The binder covers a patch of β-strands and loops on the RCK C-terminal domain of CE2102, an uncharacterized transporter from Corynebacterium efficiens. The patch is largely hydrophobic, with several glutamates and an arginine around it.

Target sequence: AKNAGVAVQELTGRRVRVTRDDLPAISNIPELLDLEVIVSRVERRGQHDQFIPEEGDRTRLGDILTVVGSDDELERAVGLLGE

The starting design, a 94-residue minibinder: NEEDDKEEIVPEETLEKYRKKIKIYSKEAKKLIKLLKKIKHKNKEEILELVEFILDILNRLKRMVKRKFFKLSRIRRHFKIVALLFQTIYNLLN

The two are predicted to dock like this:
């Protein structure tokens, strides 16, 4: 059972599909969208392997981002990045 | 938009502090992997996924430290999330 009334910072990963084409560089997304998360991996169409984003890497429509954070932050991230 | 958002050259003493912190976290992550190989646990797969996130983030931290200049707010966020990932793992091991 979860500890209701105590802010337990349990983190997890969530796969989020990018549905916008106006996002900043991946390394800047958490700061510019005020999200307490990290994008750990990117899955890009036509590539078999996920990659760890480098500074300056940008998203493309349809990318699947693995985003790490709390459930609340991940819900916000889904709403801001995609569907 | 704050002073922490600009990349700046980081003194060697500070870089060494970060290297030590990364080393400690890496050692703890490897210890967890070894422990998990020895035991059966209902949350083993979830915990191993969290350890993988930690290792990915630590690799990113190593690259940042190698560059000798980076945003302080970004490195702080990375270390904060690593610490919270360890906390999550220990809660799941409970």
């Amino acid at each position: 059972a979860k500890n209701a009334g105590v802010a337990v910072q349990e983190l997890t990963g969530r796969r989020v599909r990018v549905t916008r084409d106006d996002l900043p560089a991946i390394s800047n997304i958490p700061e510019l969208l005020d999200l307490e998360v990290i994008v750990s991996r990117v899955e890009r169409r036509g590539q078999h392997d996920q990659f760890i984003p480098e500074e300056g890497d940008r998203t493309r429509l349809g990318d699947i981002l693995t985003v790490v954070g709390s459930d609340d932050e991940l819900e916000r991230a889904v709403g801001l990045l995609g569907e | 938009n704050e002073e922490d958002d600009k990349e700046e050259i980081v003194p060697e003493e500070t870089l060494e502090k970060y290297r030590k912190k990364i080393k400690i976290y890496s050692k703890e992550a490897k210890k967890l992997i070894k422990l998990l190989k020895k035991i059966k646990h209902k949350n083993k797969e979830e915990i191993l996924e969290l350890v993988e996130f930690i290792l990915d983030i630590l690799n990113r931290l190593k690259r940042m430290v190698k560059r000798k200049f980076f945003k302080l707010s970004r490195i702080r966020r990375h270390f904060k999330i690593v610490a919270l990932l360890f906390q999550t793992i220990y809660n799941l091991l409970n």

The binder meets this surface with its second and third helices. All structures and binding effects here are computed, and none is measured. Each mutant makes replacements in the binder and is compared with the baseline, the best design so far.

## Mutant 1: positions 77 and 81

Arg77 to Ser with Ile81 to Val is predicted to bind far worse. In the baseline, both residues touch target Ile38, and Arg77 forms a salt bridge with target Glu31. The mutant has no reliable placement, but shorter side chains probably leave this area poorly covered.

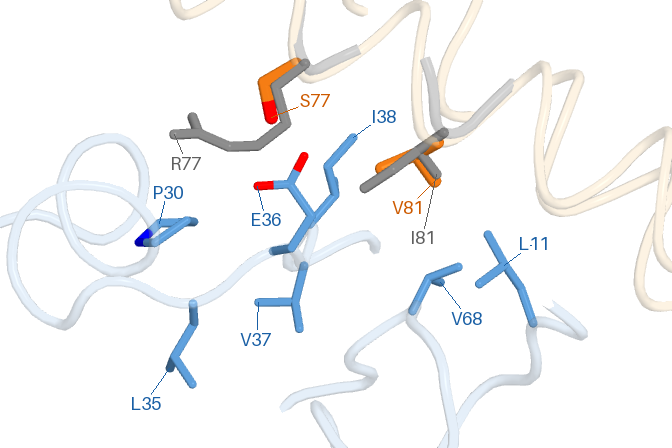
Arg77 to Ser and Ile81 to Val, overlaid on the baseline pose, with old side chains gray, new ones orange and target residues, including Pro30, Val37 and Ile38, blue. Here and below, any dashes link polar atoms that lie close in one sampled model; a bond that most other predictions lack is treated as absent in the text.

## Mutant 2: positions 56 and 88

With Asp56 to Gln and Thr88 to Lys, predicted affinity falls steeply. Asp56 pairs with target Arg41, while Thr88 hydrogen-bonds to the backbone of target Leu11. Neutral glutamine cannot keep the salt bridge, though the docking is uncertain and either replacement could be responsible.

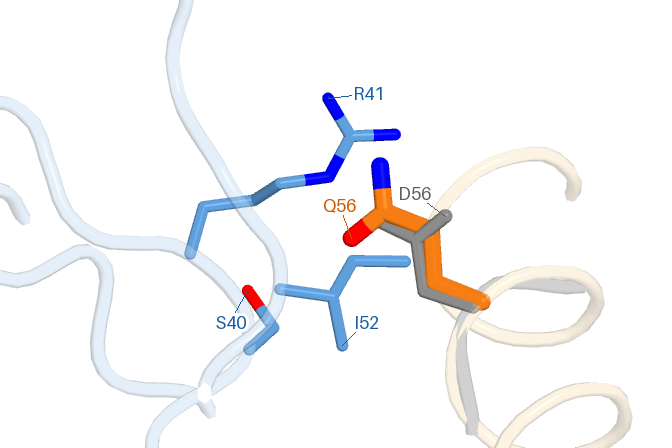
Asp56 to Gln, overlaid on the baseline pose beside target Arg41 and Ile52.

## Mutant 3: position 78

His78 to Phe is expected to hurt badly. The histidine rests against target Ile38. Its smaller size or polar ring may matter, but no dependable model of the mutant complex shows why.

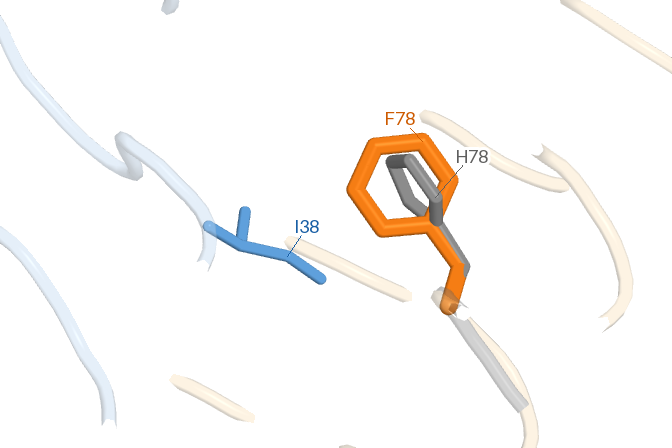
His78 to Phe, overlaid on the baseline pose near target Ile38.

## Mutant 4: positions 53 and 56

Computed binding goes down sharply with Phe53 to Ile and Asp56 to Thr. The pair removes a ring lying across target Gly13, Thr66 and Val68, plus a charge facing target Arg41. Both losses may contribute, and the mutant's position is unresolved.

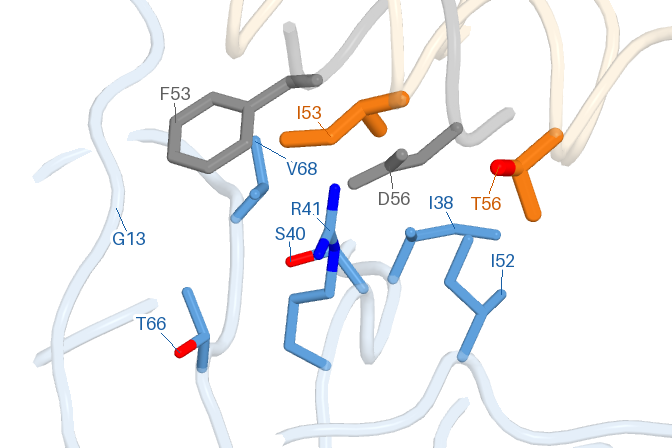
Phe53 to Ile and Asp56 to Thr, with target Gly13, Arg41, Thr66 and Val68.

## Mutant 5: positions 57 and 60

Ile57 to Val with Arg60 to Leu gives much lower predicted affinity. Ile57 touches target Ile38, and Arg60 hydrogen-bonds to the target backbone at Val39 and Pro53. Valine is shorter and leucine's side chain cannot hydrogen-bond, but without a credible pose the cause stays open.

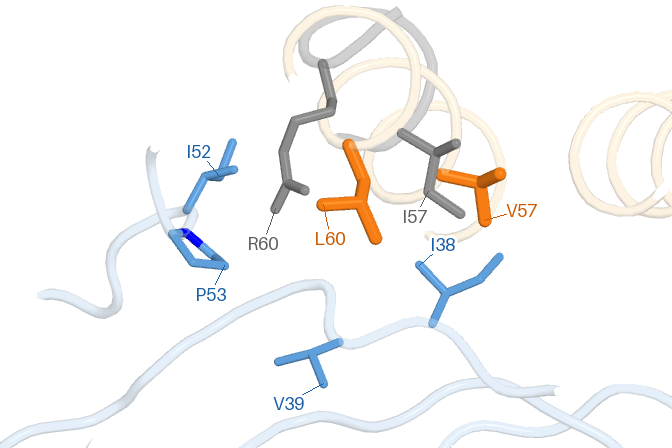
Ile57 to Val and Arg60 to Leu, near target Ile38, Val39 and Pro53.

## Mutant 6: positions 56 and 77

Asp56 to Lys with Arg77 to Phe is predicted to bind much worse. The binder sits differently: Lys56 pairs with target Glu54, and Phe77 lies against target Glu36, Val37, Ile38 and Gly69. These contacts apparently cannot make up for the lost salt bridges to target Arg41 and Glu31.

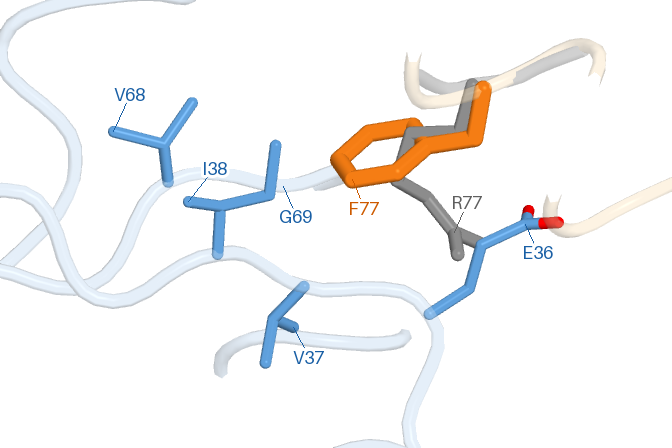
Arg77 to Phe near target Glu36, Val37 and Ile38, with the old binder overlaid on the new pose.

## Mutant 7: positions 57 and 81

Predicted affinity falls a long way with Ile57 to Met and Ile81 to Val. The two isoleucines meet target Ile38 from different helices. No clear binding mode emerges, but one more flexible and one shorter side chain could loosen that fit.

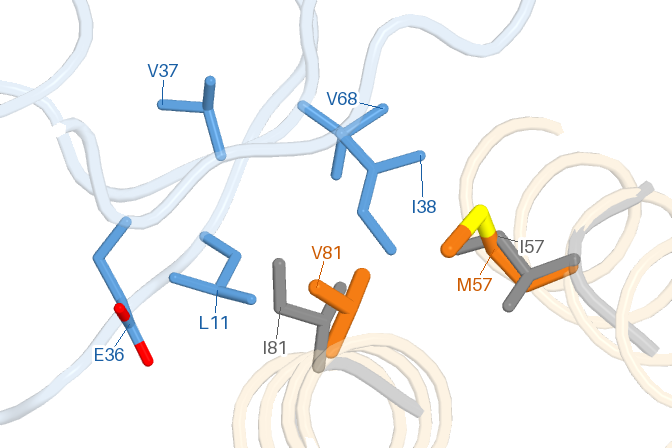
Ile57 to Met and Ile81 to Val, overlaid on the baseline pose by target Val37 and Ile38.

## Mutant 8: positions 56 and 85

Asp56 to Ile with Leu85 to Trp is expected to hurt greatly. Leu85 nestles against target Leu11 and Val68, where tryptophan may be too bulky. However, the acid facing target Arg41 is also gone, and the modelled complex is too uncertain to separate the effects.

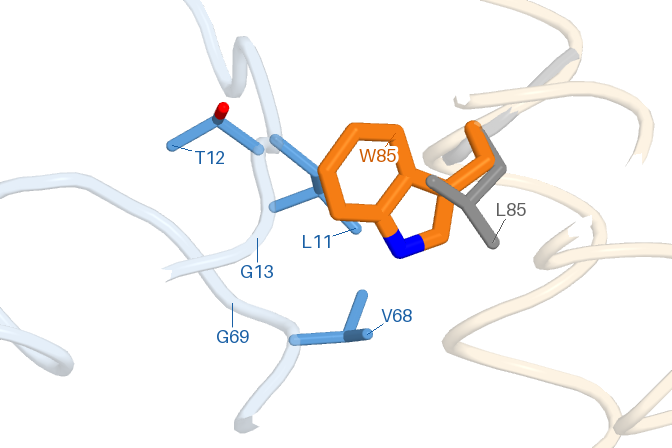
Leu85 to Trp, overlaid on the baseline pose by target Leu11 and Val68.

## Mutant 9: positions 56 and 80

With Asp56 to Ala and Lys80 to Asn, computed binding goes far down. The original residues form salt bridges with target Arg41 and Glu36, respectively. Neutralizing both plausibly explains why the binder finds no convincing position.

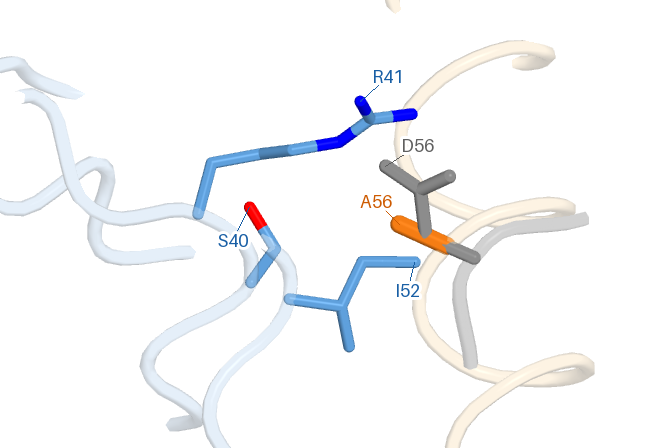
Asp56 to Ala, beside target Ser40, Arg41 and Ile52.

## Mutant 10: positions 77 and 88

Predicted affinity is far lower for Arg77 to Val with Thr88 to His. Arg77 spans target Pro30, Glu31 and Ile38, while Thr88 sits against target Glu10. Valine lacks arginine's reach and charge, and histidine may crowd its site, though the new geometry is unclear.

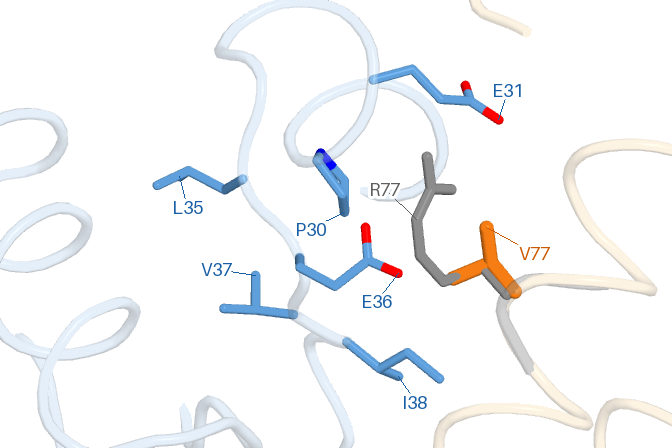
Arg77 to Val, overlaid on the baseline pose near target Pro30, Glu31 and Ile38.

## Mutant 11: position 52

Glu52 to Ile is predicted to bind far worse. It removes a salt bridge to target Arg41, and the binder no longer docks reliably. The lost charge probably matters, and a branched hydrophobic side chain may add its own cost.

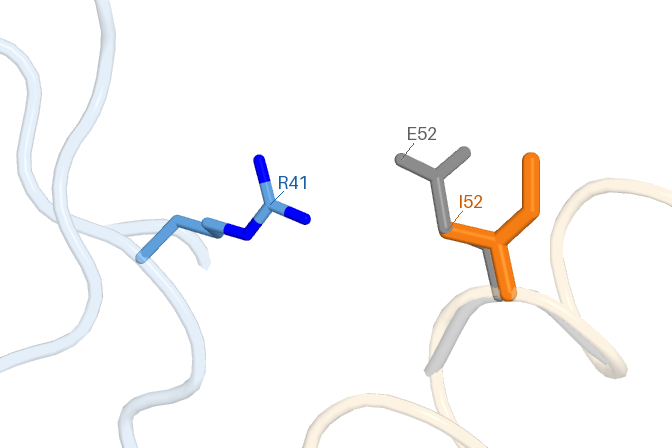
Glu52 to Ile, overlaid on the baseline pose beside target Arg41.

## Mutant 12: positions 52 and 60

Glu52 to Ala with Arg60 to Glu lowers predicted affinity. Ala52 makes no lasting contact, and Glu60 only grazes target Ile52 and Pro53, without arginine's backbone hydrogen bonds. Binder Arg74 also loses its polar links to target Ser27, Asn28 and Glu31, suggesting that the disturbance spreads to the third helix.

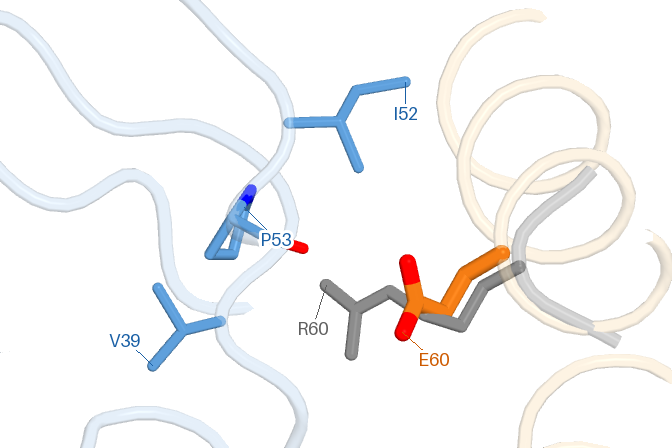
Arg60 to Glu, with target Val39, Ile52 and Pro53.

## Mutant 13: position 53

With Phe53 to Ile alone, computed binding goes down. Isoleucine still reaches target Val68 but loses target Gly13 and Thr66. Glycine has no side chain, so a broad ring probably covers this stretch of strand better.

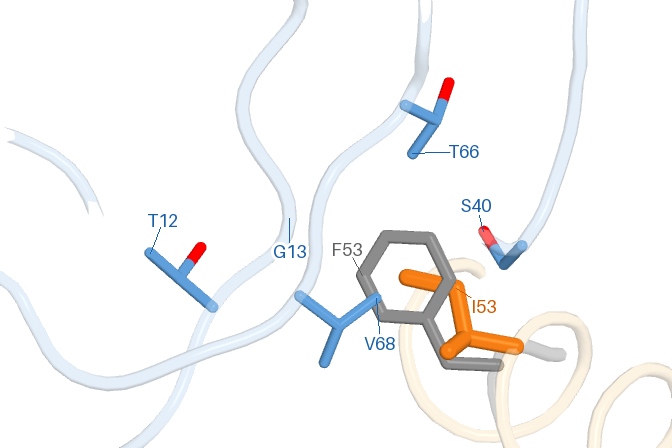
Phe53 to Ile, over target Gly13, Thr66 and Val68.

## Mutant 14: position 59

Asn59 to Ile is predicted to bind far better. Asparagine has no consistent partner, whereas isoleucine settles against target Ile52, probably burying more hydrophobic surface. Binder Arg60 gains contact with that same residue but loses its hydrogen bond to target Val39. Binder Arg63 now bonds to the backbone of target Ile52 and leans on target Glu54. This mutant becomes the baseline.

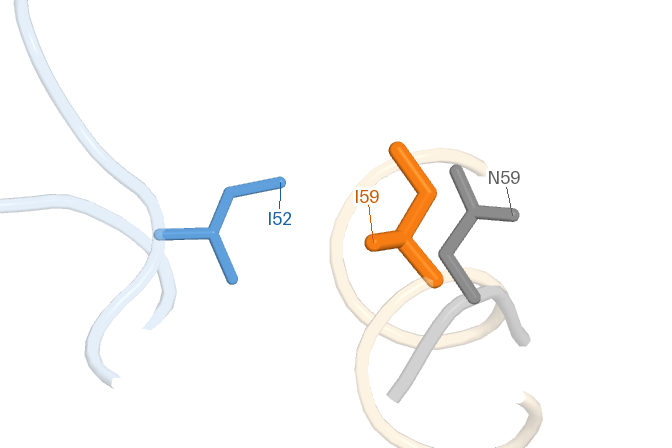
Asn59 to Ile, beside target Ile52.

## Mutant 15: positions 74 and 85

Predicted affinity falls sharply with Arg74 to Met and Leu85 to Phe. Arg74 hydrogen-bonds to target Ser27 and Asn28 and pairs with target Glu31 and Glu55, a network methionine cannot reproduce. Phenylalanine may also crowd target Leu11 and Val68, though there is no trustworthy pose to check.

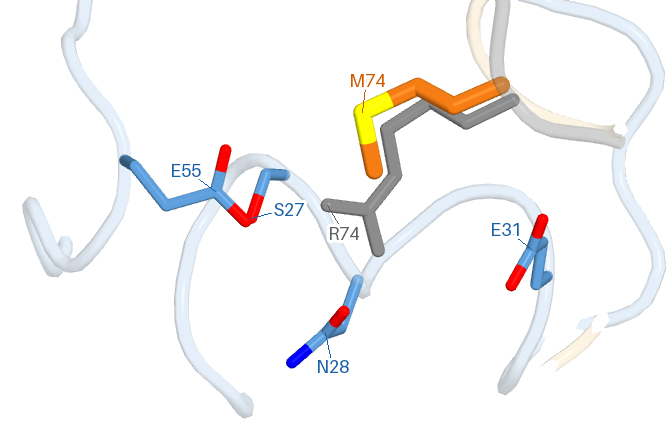
Arg74 to Met, among target Ser27, Asn28, Glu31 and Glu55.

## Mutant 16: positions 24 and 60

Ile24 to Ser with Arg60 to Met is expected to help. Met60 gives up a hydrogen bond to target Pro53 but lies against target Ile38, Ser40, Ile52 and Pro53. That broader packing may explain the gain, although position 24, in the first helix and without stable target contacts, could act indirectly. Both replacements join the baseline.

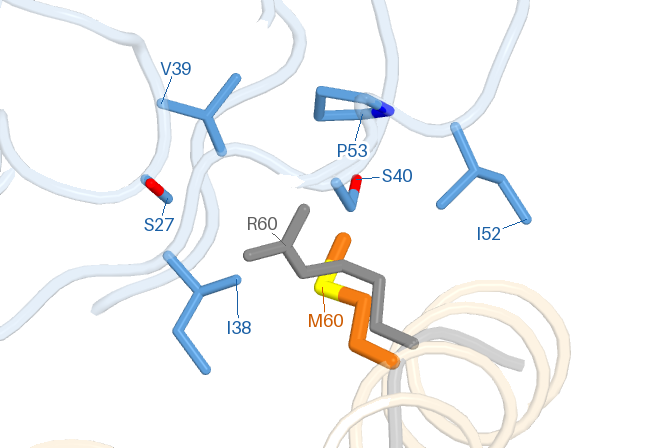
Arg60 to Met, near target Ile38, Ser40, Ile52 and Pro53.

## Mutant 17: positions 60 and 61

With Met60 to Gln and Leu61 to Ala, predicted affinity rises. Gln60 packs less widely, but keeps contact with target Ile52 and restores the hydrogen bond to the backbone of target Val39. A neutral amide may suit this partly polar spot. Position 61 has no persistent target contact before or after, yet may share the credit. Both replacements are kept.

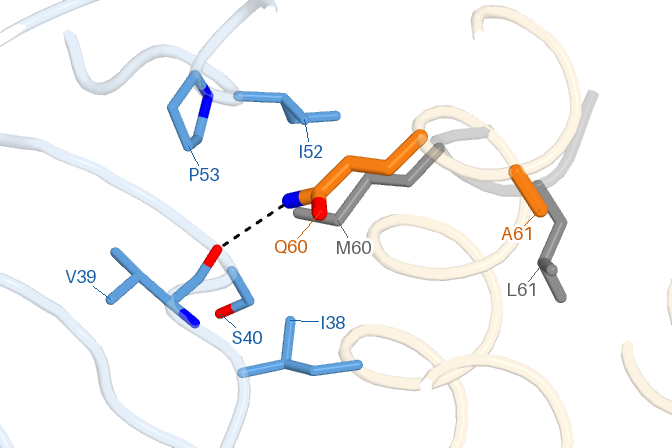
Met60 to Gln and Leu61 to Ala, with target Val39 and Ile52.

The best design overall is mutant 17: NEEDDKEEIVPEETLEKYRKKIKSYSKEAKKLIKLLKKIKHKNKEEILELVEFILDILIQAKRMVKRKFFKLSRIRRHFKIVALLFQTIYNLLN

Relative to the start, it carries Ile24 to Ser, Asn59 to Ile, Arg60 to Gln and Leu61 to Ala. It is predicted to bind far better, and its interface is modelled with confidence.

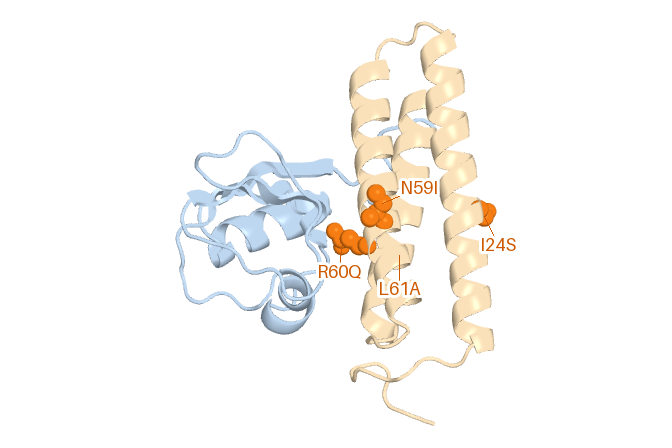
The whole final complex, with the target pale blue, the binder pale orange and side chains that differ from the start as orange spheres.

## What this target wants

The predictions favor closely fitted hydrophobic side chains: binder Phe53 over target Gly13, Thr66 and Val68; binder Ile57 and Ile81 on target Ile38; and binder Leu84 and Leu85 on target Leu11. Extending that cover to target Ile52 with binder Ile59 is the one gain traced to a single replacement.

Around this core, they favor complementary charges. Binder Glu52 and Asp56 face target Arg41, while binder Arg63, Arg67, Arg74, Arg77 and Lys80 meet the target's glutamates. Binder Gln60 and Thr88 supply hydrogen bonds to the target backbone. Position 60 appears to suit a long, neutral side chain, although it is never changed alone.

The predictions argue against phenylalanine in place of binder His78, and against isoleucine at binder positions 52 or 53. Less directly, the paired replacements warn against removing salt bridges, shortening the isoleucines that meet target Ile38, or enlarging binder positions 85 and 88.